The target was hydrogenase maturation factor HypA from Aquifex aeolicus: MHEFSIVQSLLTLIEDYARENNAKSVTKVVVSIGVLSGVEPHLLEMAFNTFKEGTVAEKAELIMEIEKLKIKCMDCGKESEKEELNMLCPGCGSLNTQIISGQDMFLKSLELEVD

The starting antibody Fv, with heavy (HC) and light (LC) chains each numbered sequentially, was: VH: EVQLVQSGAEVKKPGASVKVSCKASGYTFDYDFIHWVRQAPGQGLEWIGGILPIDDLTKYRRKFQGRVTMTADTSTSTVYMELSSLRSEDTAVYYCTRQSFKNLERGFDYWGQGTLVTVSS VL: DVQVTQSPSSLSASVGDRVTITCRSSQSLTSYFGKQYLSWYLHKPGKAPQLLIYGASNRASGVPDRFSGSGSGTDFTLTISSLQPEDFATYYCLQTYLTPDTFGQGTKVEIK

Predicted complex (target, then binder):
Amino acid sequence: MHEFSIVQSLLTLIEDYARENNAKSVTKVVVSIGVLSGVEPHLLEMAFNTFKEGTVAEKAELIMEIEKLKIKCMDCGKESEKEELNMLCPGCGSLNTQIISGQDMFLKSLELEVD
Amino acid sequence: EVQLVQSGAEVKKPGASVKVSCKASGYTFDYDFIHWVRQAPGQGLEWIGGILPIDDLTKYRRKFQGRVTMTADTSTSTVYMELSSLRSEDTAVYYCTRQSFKNLERGFDYWGQGTLVTVSS
Amino acid sequence: DVQVTQSPSSLSASVGDRVTITCRSSQSLTSYFGKQYLSWYLHKPGKAPQLLIYGASNRASGVPDRFSGSGSGTDFTLTISSLQPEDFATYYCLQTYLTPDTFGQGTKVEIK
């Protein structure tokens, strides 16, 4: 699986942000993980703990926010948060729905220690 | 059934290198970690490092960085640990052990039988 | 690096005794989703270590009920409720939450 590759990319991005802001360390990393992103949060955490050593984020706390599936029904217009990971509108039963959130994984914020 | 079978005992002189093998069977080799752990006489267990075979990703305990190299041969399902610049303090039993990638919290669940490496002056 | 300290370093006990071993970590071993990255091993001379407890409290397959684990965060305990002759061995805890993976120094359980 790609959690280890994702962490390498994340750490590169974090290092770029730290350099751009003249930070001497990163103390907190907040990521958003969509339920349909294909990212396993527990594996992402362990990959982060493995590869953060020797980086500006070595002592950073990782915060993972799980983003629920939200859909918009194109037939009835209802927006719904889904507990079942399917595309059915809970209001009218339509499959003509569009994903609003829960599809992506992204870096949400950093906390930096600067001089 | 998961098995890890290690190469036989080695006797080395100070300054030499040793390469210990660990052949895995009974699971999908490429996707689980193999770690190396040693025990010197009268001492506790010491983690040396680990490798994820599919990506050839390695991580070593800092004290071994520069002296240890771990490699994997996916065609034979075998991991190798090479330790160079041997000293008498490196005399130990060396174990390979598996950590399930999908269940990392389960620790080191299967162990090789151990390989005695003796460094004699 | 995480420091992992076991207590006691050794103990003498008789068959049938209740034995308690503690493991303290210098940093929390609790993941974001509440899993404990602490495991316990039994090690006898001439044999490979054997996993007893993972996730602080889960018995590995084939491990007798007399072995139990507890704790979370930084403080963990292995308990043997009624010591058997085959239980005289050295016991180790291991943290696998932060690199480098770190064993405790071991607790030798000897026959009295």

All structures and outcomes described here were predicted by a model, not measured in experiments.

The first variant, LC T99A + D101R, changed two CDR-L3 residues whose contacts were unknown, since the starting design could not be placed reliably. Carrying both, the binder was predicted to attach far more firmly, and this became the baseline. LC A99 rested against target T50 and E53, while LC R101 hydrogen-bonded to T50. Removing an acid near target E53 may have helped, though neither change was tested alone.

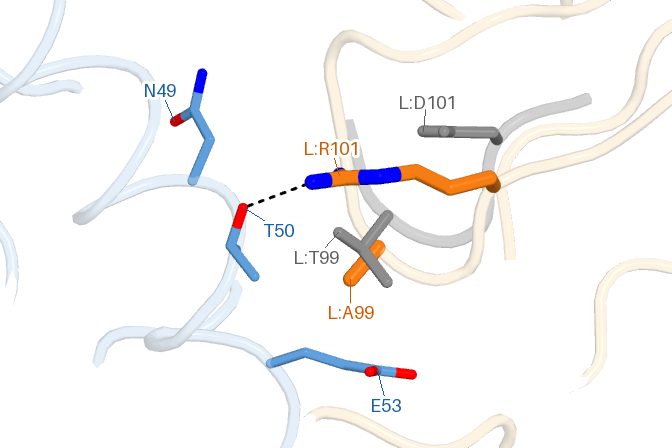
LC T99A + D101R, with old side chains gray, new ones orange, and target N49, T50 and E53 blue. Here and below, any dashes link polar atoms that lie close in one sampled model; the description keeps to bonds found in a majority of the models.

HC L104T + LC R101T replaced a CDR-H3 leucine lying against target M46 and the arginine bonded to target T50. By the model's reckoning, this variant was a weaker binder than the baseline. HC T104 only grazed target H42, L43 and M46, and LC T101 made no lasting contact. Both threonines were probably too short.

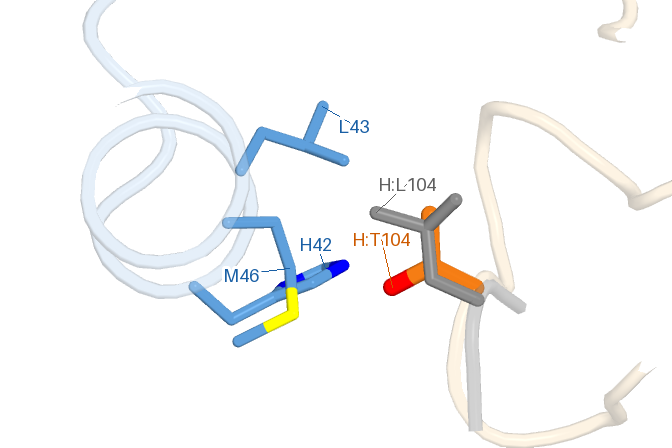
HC L104T beside target H42, L43 and M46.

In HC Y31D + HC D55F + LC S31G, the old tyrosine had touched target M1, the aspartate had bonded to its backbone, and the serine had brushed target E45. Predicted binding was essentially unchanged, and the baseline stayed. HC F55 lay against M1, which HC D31 scarcely reached, so gains and losses may have cancelled.

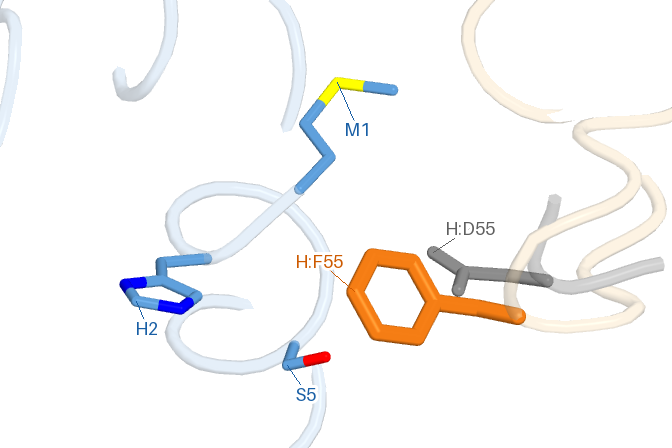
HC D55F with target M1, H2 and S5.

HC D55W + LC Y32W + LC R101E altered three hydrogen-bonding residues: the aspartate bonded to target M1, the tyrosine to target E45 and M64, and the arginine to target T50. With these changes, the binder was expected to hold far less firmly. No dependable pose emerged to show why, although an acid at LC 101 had also accompanied the unplaced starting design.

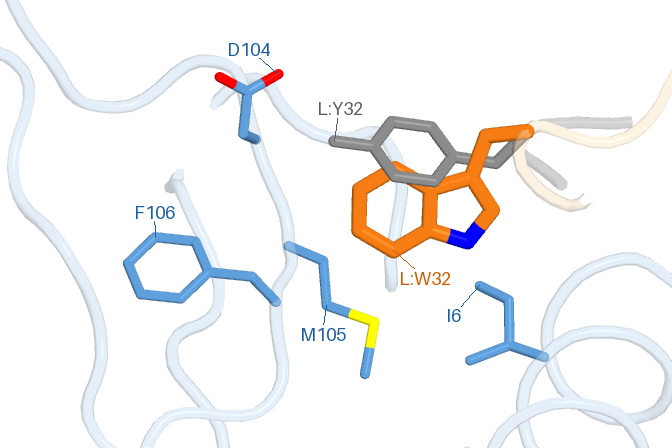
LC Y32W, with the old binder overlaid on the new pose, and target I6, D104, M105 and F106.

LC S31G alone removed the CDR-L1 serine side chain near target E45. The model rated this variant a stronger binder, and it became the baseline. The glycine still hardly met E45, but LC Y32 gained packing with target P41 and H42 while losing its bond to M64, and LC K35 reached H42. Glycine may have let the loop settle differently, a benefit perhaps offset earlier by the two HC changes.

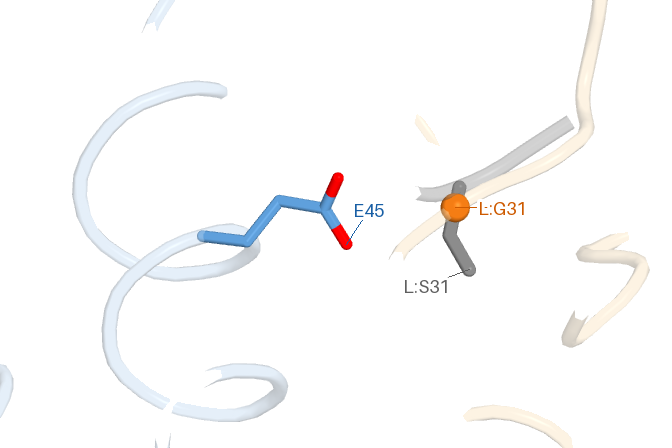
LC S31G near target E45.

LC Y97N replaced a CDR-L3 tyrosine that lay across target E45 and M46, hydrogen-bonded to E45, and bonded through its backbone to target N49. The computed effect was a large decrease in binding. The complex could no longer be modelled with confidence, suggesting that the ring was an anchor.

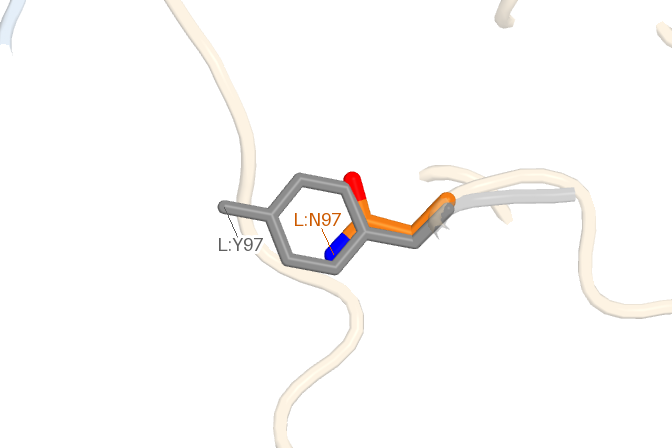
LC Y97N, with the old binder overlaid on the new pose and no target residue close enough to draw.

LC F33S + L98Q + A99L changed residues that touched target H42, N49, and T50 with E53, respectively. Carrying all three, the binder was predicted to attach much less firmly. LC Q98 added a hydrogen bond to target K52, but LC S33 lost H42 and LC L99 kept only T50. HC contacts with target M1 and F4 also vanished, so the binder may have shifted, though no single change could be blamed.

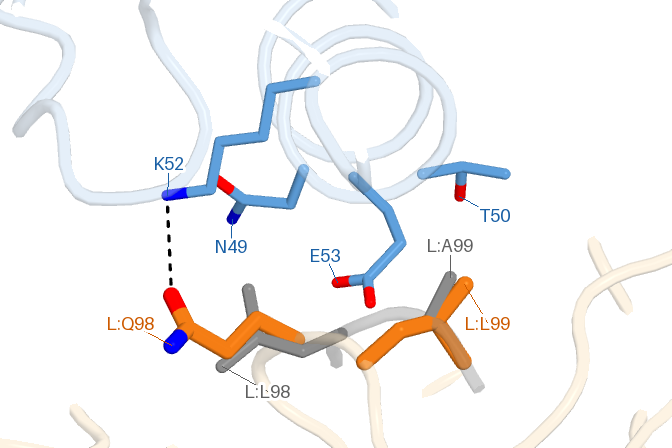
LC L98Q + A99L with target N49, T50, K52 and E53.

LC L98T exchanged the leucine resting on target N49 for a smaller, polar residue. By the model's estimate, it bound more weakly than the baseline. The threonine kept that contact, and both it and the LC A99 backbone gained hydrogen bonds to the N49 backbone. These contacts did not explain the decline.

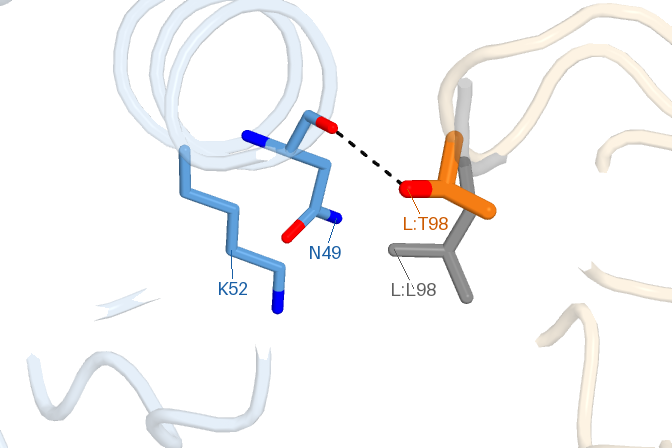
LC L98T beside target N49 and K52.

LC Y32S removed a CDR-L1 ring that covered target P41, H42 and M64. Predicted binding decreased. The serine kept the backbone bond to target E45 and added another hydrogen bond to it, while LC F33 took up P41 and M64. Apparently neither made up for the tyrosine's broad surface.

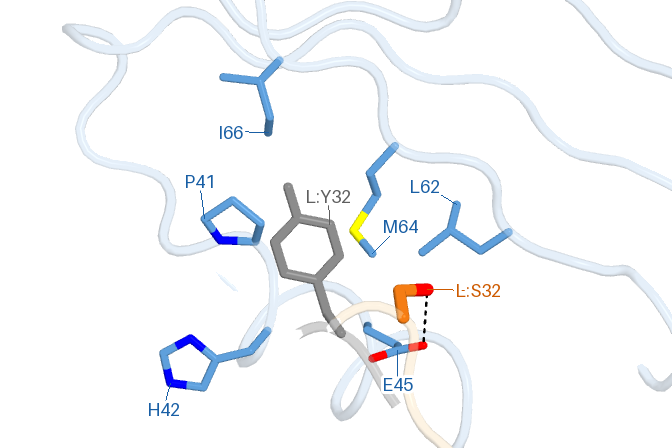
LC Y32S among target P41, H42, E45, L62, M64 and I66.

LC A99S + R101N replaced the alanine against target T50 and E53 and the arginine bonded to T50. With this pair, the binder was expected to attach less firmly. LC S99 added hydrogen bonds to target N49 and E53, but LC N101 had no stable partner, and HC K59 lost its packing with target T50 and F51. Losing the arginine's reach was a plausible but unisolated cause.

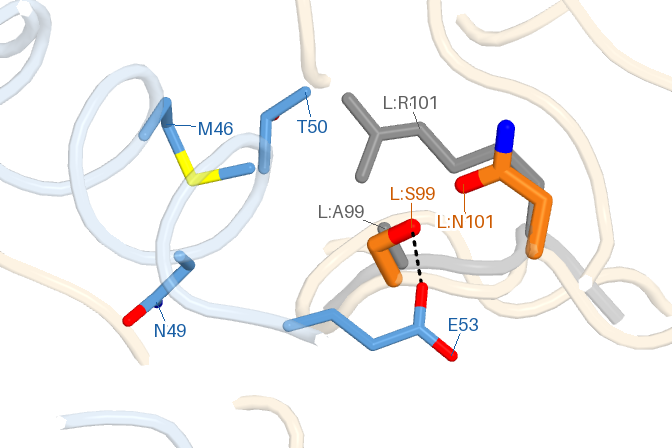
LC A99S + R101N with target M46, N49, T50 and E53.

HC K59R changed a CDR-H2 lysine that ran along target T50, F51 and E53, holding E53 by a salt bridge and a bond to its backbone. The model judged this variant a far weaker binder than the baseline. Arginine bonded to the T50 and F51 backbones and still touched F51, but let go of E53. Its bulkier tip probably could not fit as lysine's had, despite the same charge.

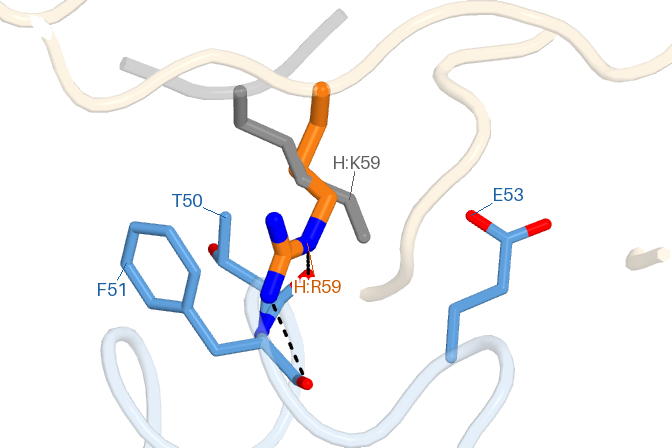
HC K59R beside target T50, F51 and E53.

LC Y97S put a small hydroxyl side chain in place of the tyrosine spanning target E45 and M46. The modelled result was a steep fall in binding. Serine merely skimmed target N49. Together with LC Y97N, this suggested that a small polar group could not replace the ring's reach and packing.

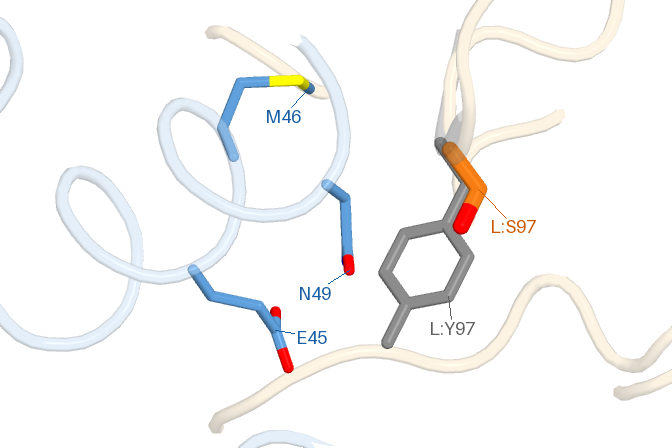
LC Y97S with target E45, M46 and N49.

HC L57M + LC Y97N + LC A99H altered a CDR-H2 leucine against target F4 and F51, that same tyrosine, and the alanine beside target T50 and E53. Carrying these, the binder was predicted to hold far less firmly. Its placement was too uncertain to read contacts. LC Y97N had done as much alone, so little could be inferred about the other changes.

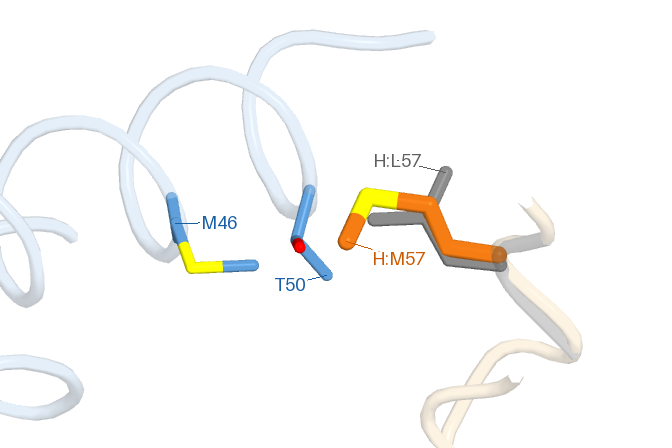
HC L57M, with the old binder overlaid on the new pose, and target M46 and T50.

In HC L52I + HC F101L + LC F33E, the old residues had touched, respectively, target M1; target M1, F4 and L43; and target H42. By the model's reckoning, this variant was a stronger binder, and it became the baseline. HC I52 met target F4 and F51, HC L101 retained F4 and L43, and LC E33 added a hydrogen bond to H42 while still lying against it. A closer hydrophobic fit, a polar partner for the histidine, or both may have contributed.

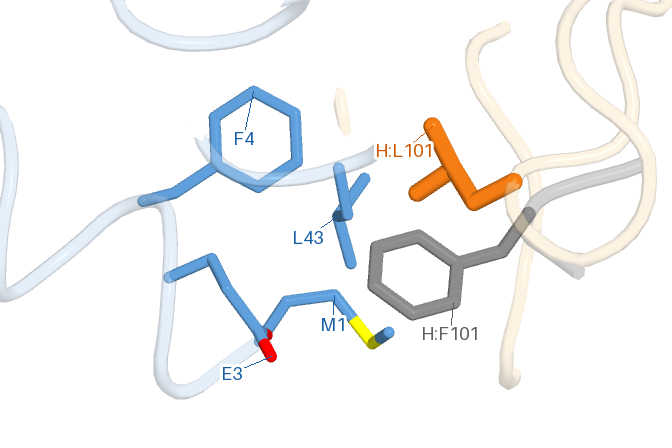
HC F101L with target M1, E3, F4 and L43.

The best design overall combined HC L52I + F101L with LC S31G + F33E + T99A + D101R, and was predicted to bind far better than the start: VH: EVQLVQSGAEVKKPGASVKVSCKASGYTFDYDFIHWVRQAPGQGLEWIGGIIPIDDLTKYRRKFQGRVTMTADTSTSTVYMELSSLRSEDTAVYYCTRQSLKNLERGFDYWGQGTLVTVSS VL: DVQVTQSPSSLSASVGDRVTITCRSSQSLTGYEGKQYLSWYLHKPGKAPQLLIYGASNRASGVPDRFSGSGSGTDFTLTISSLQPEDFATYYCLQTYLAPRTFGQGTKVEIK

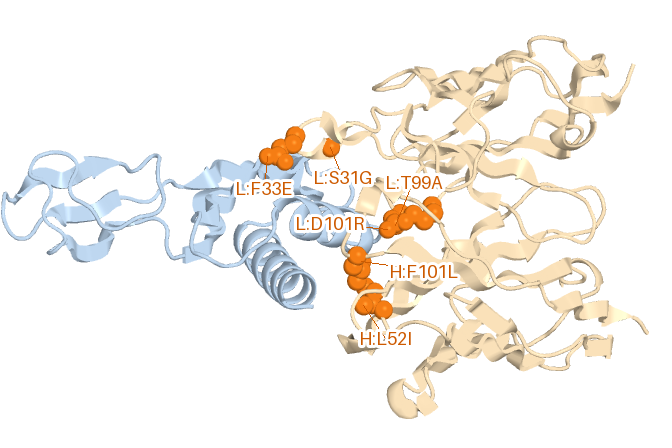
The final complex, with the target pale blue, the binder pale orange, and side chains differing from the start as orange spheres.

The predictions favored aliphatic side chains at HC 52, 57, 101 and 104 over the target's hydrophobic F4, L43, M46 and F51, although these positions were varied only in combinations. Single changes gave clearer support for tyrosines at LC 32 and 97 around target P41 to M46, lysine at HC 59 against target E53, leucine at LC 98 on target N49, and glycine at LC 31. Combined changes also pointed to a small alanine at LC 99, arginine at LC 101 reaching target T50, and glutamate at LC 33 beside target H42.

They disfavored shrinking either tyrosine, swapping HC K59 for arginine, and variants with short or acidic residues at LC 101. Extra hydrogen bonds were a poor guide: several variants gained them yet were predicted to bind more weakly, often as packing was lost.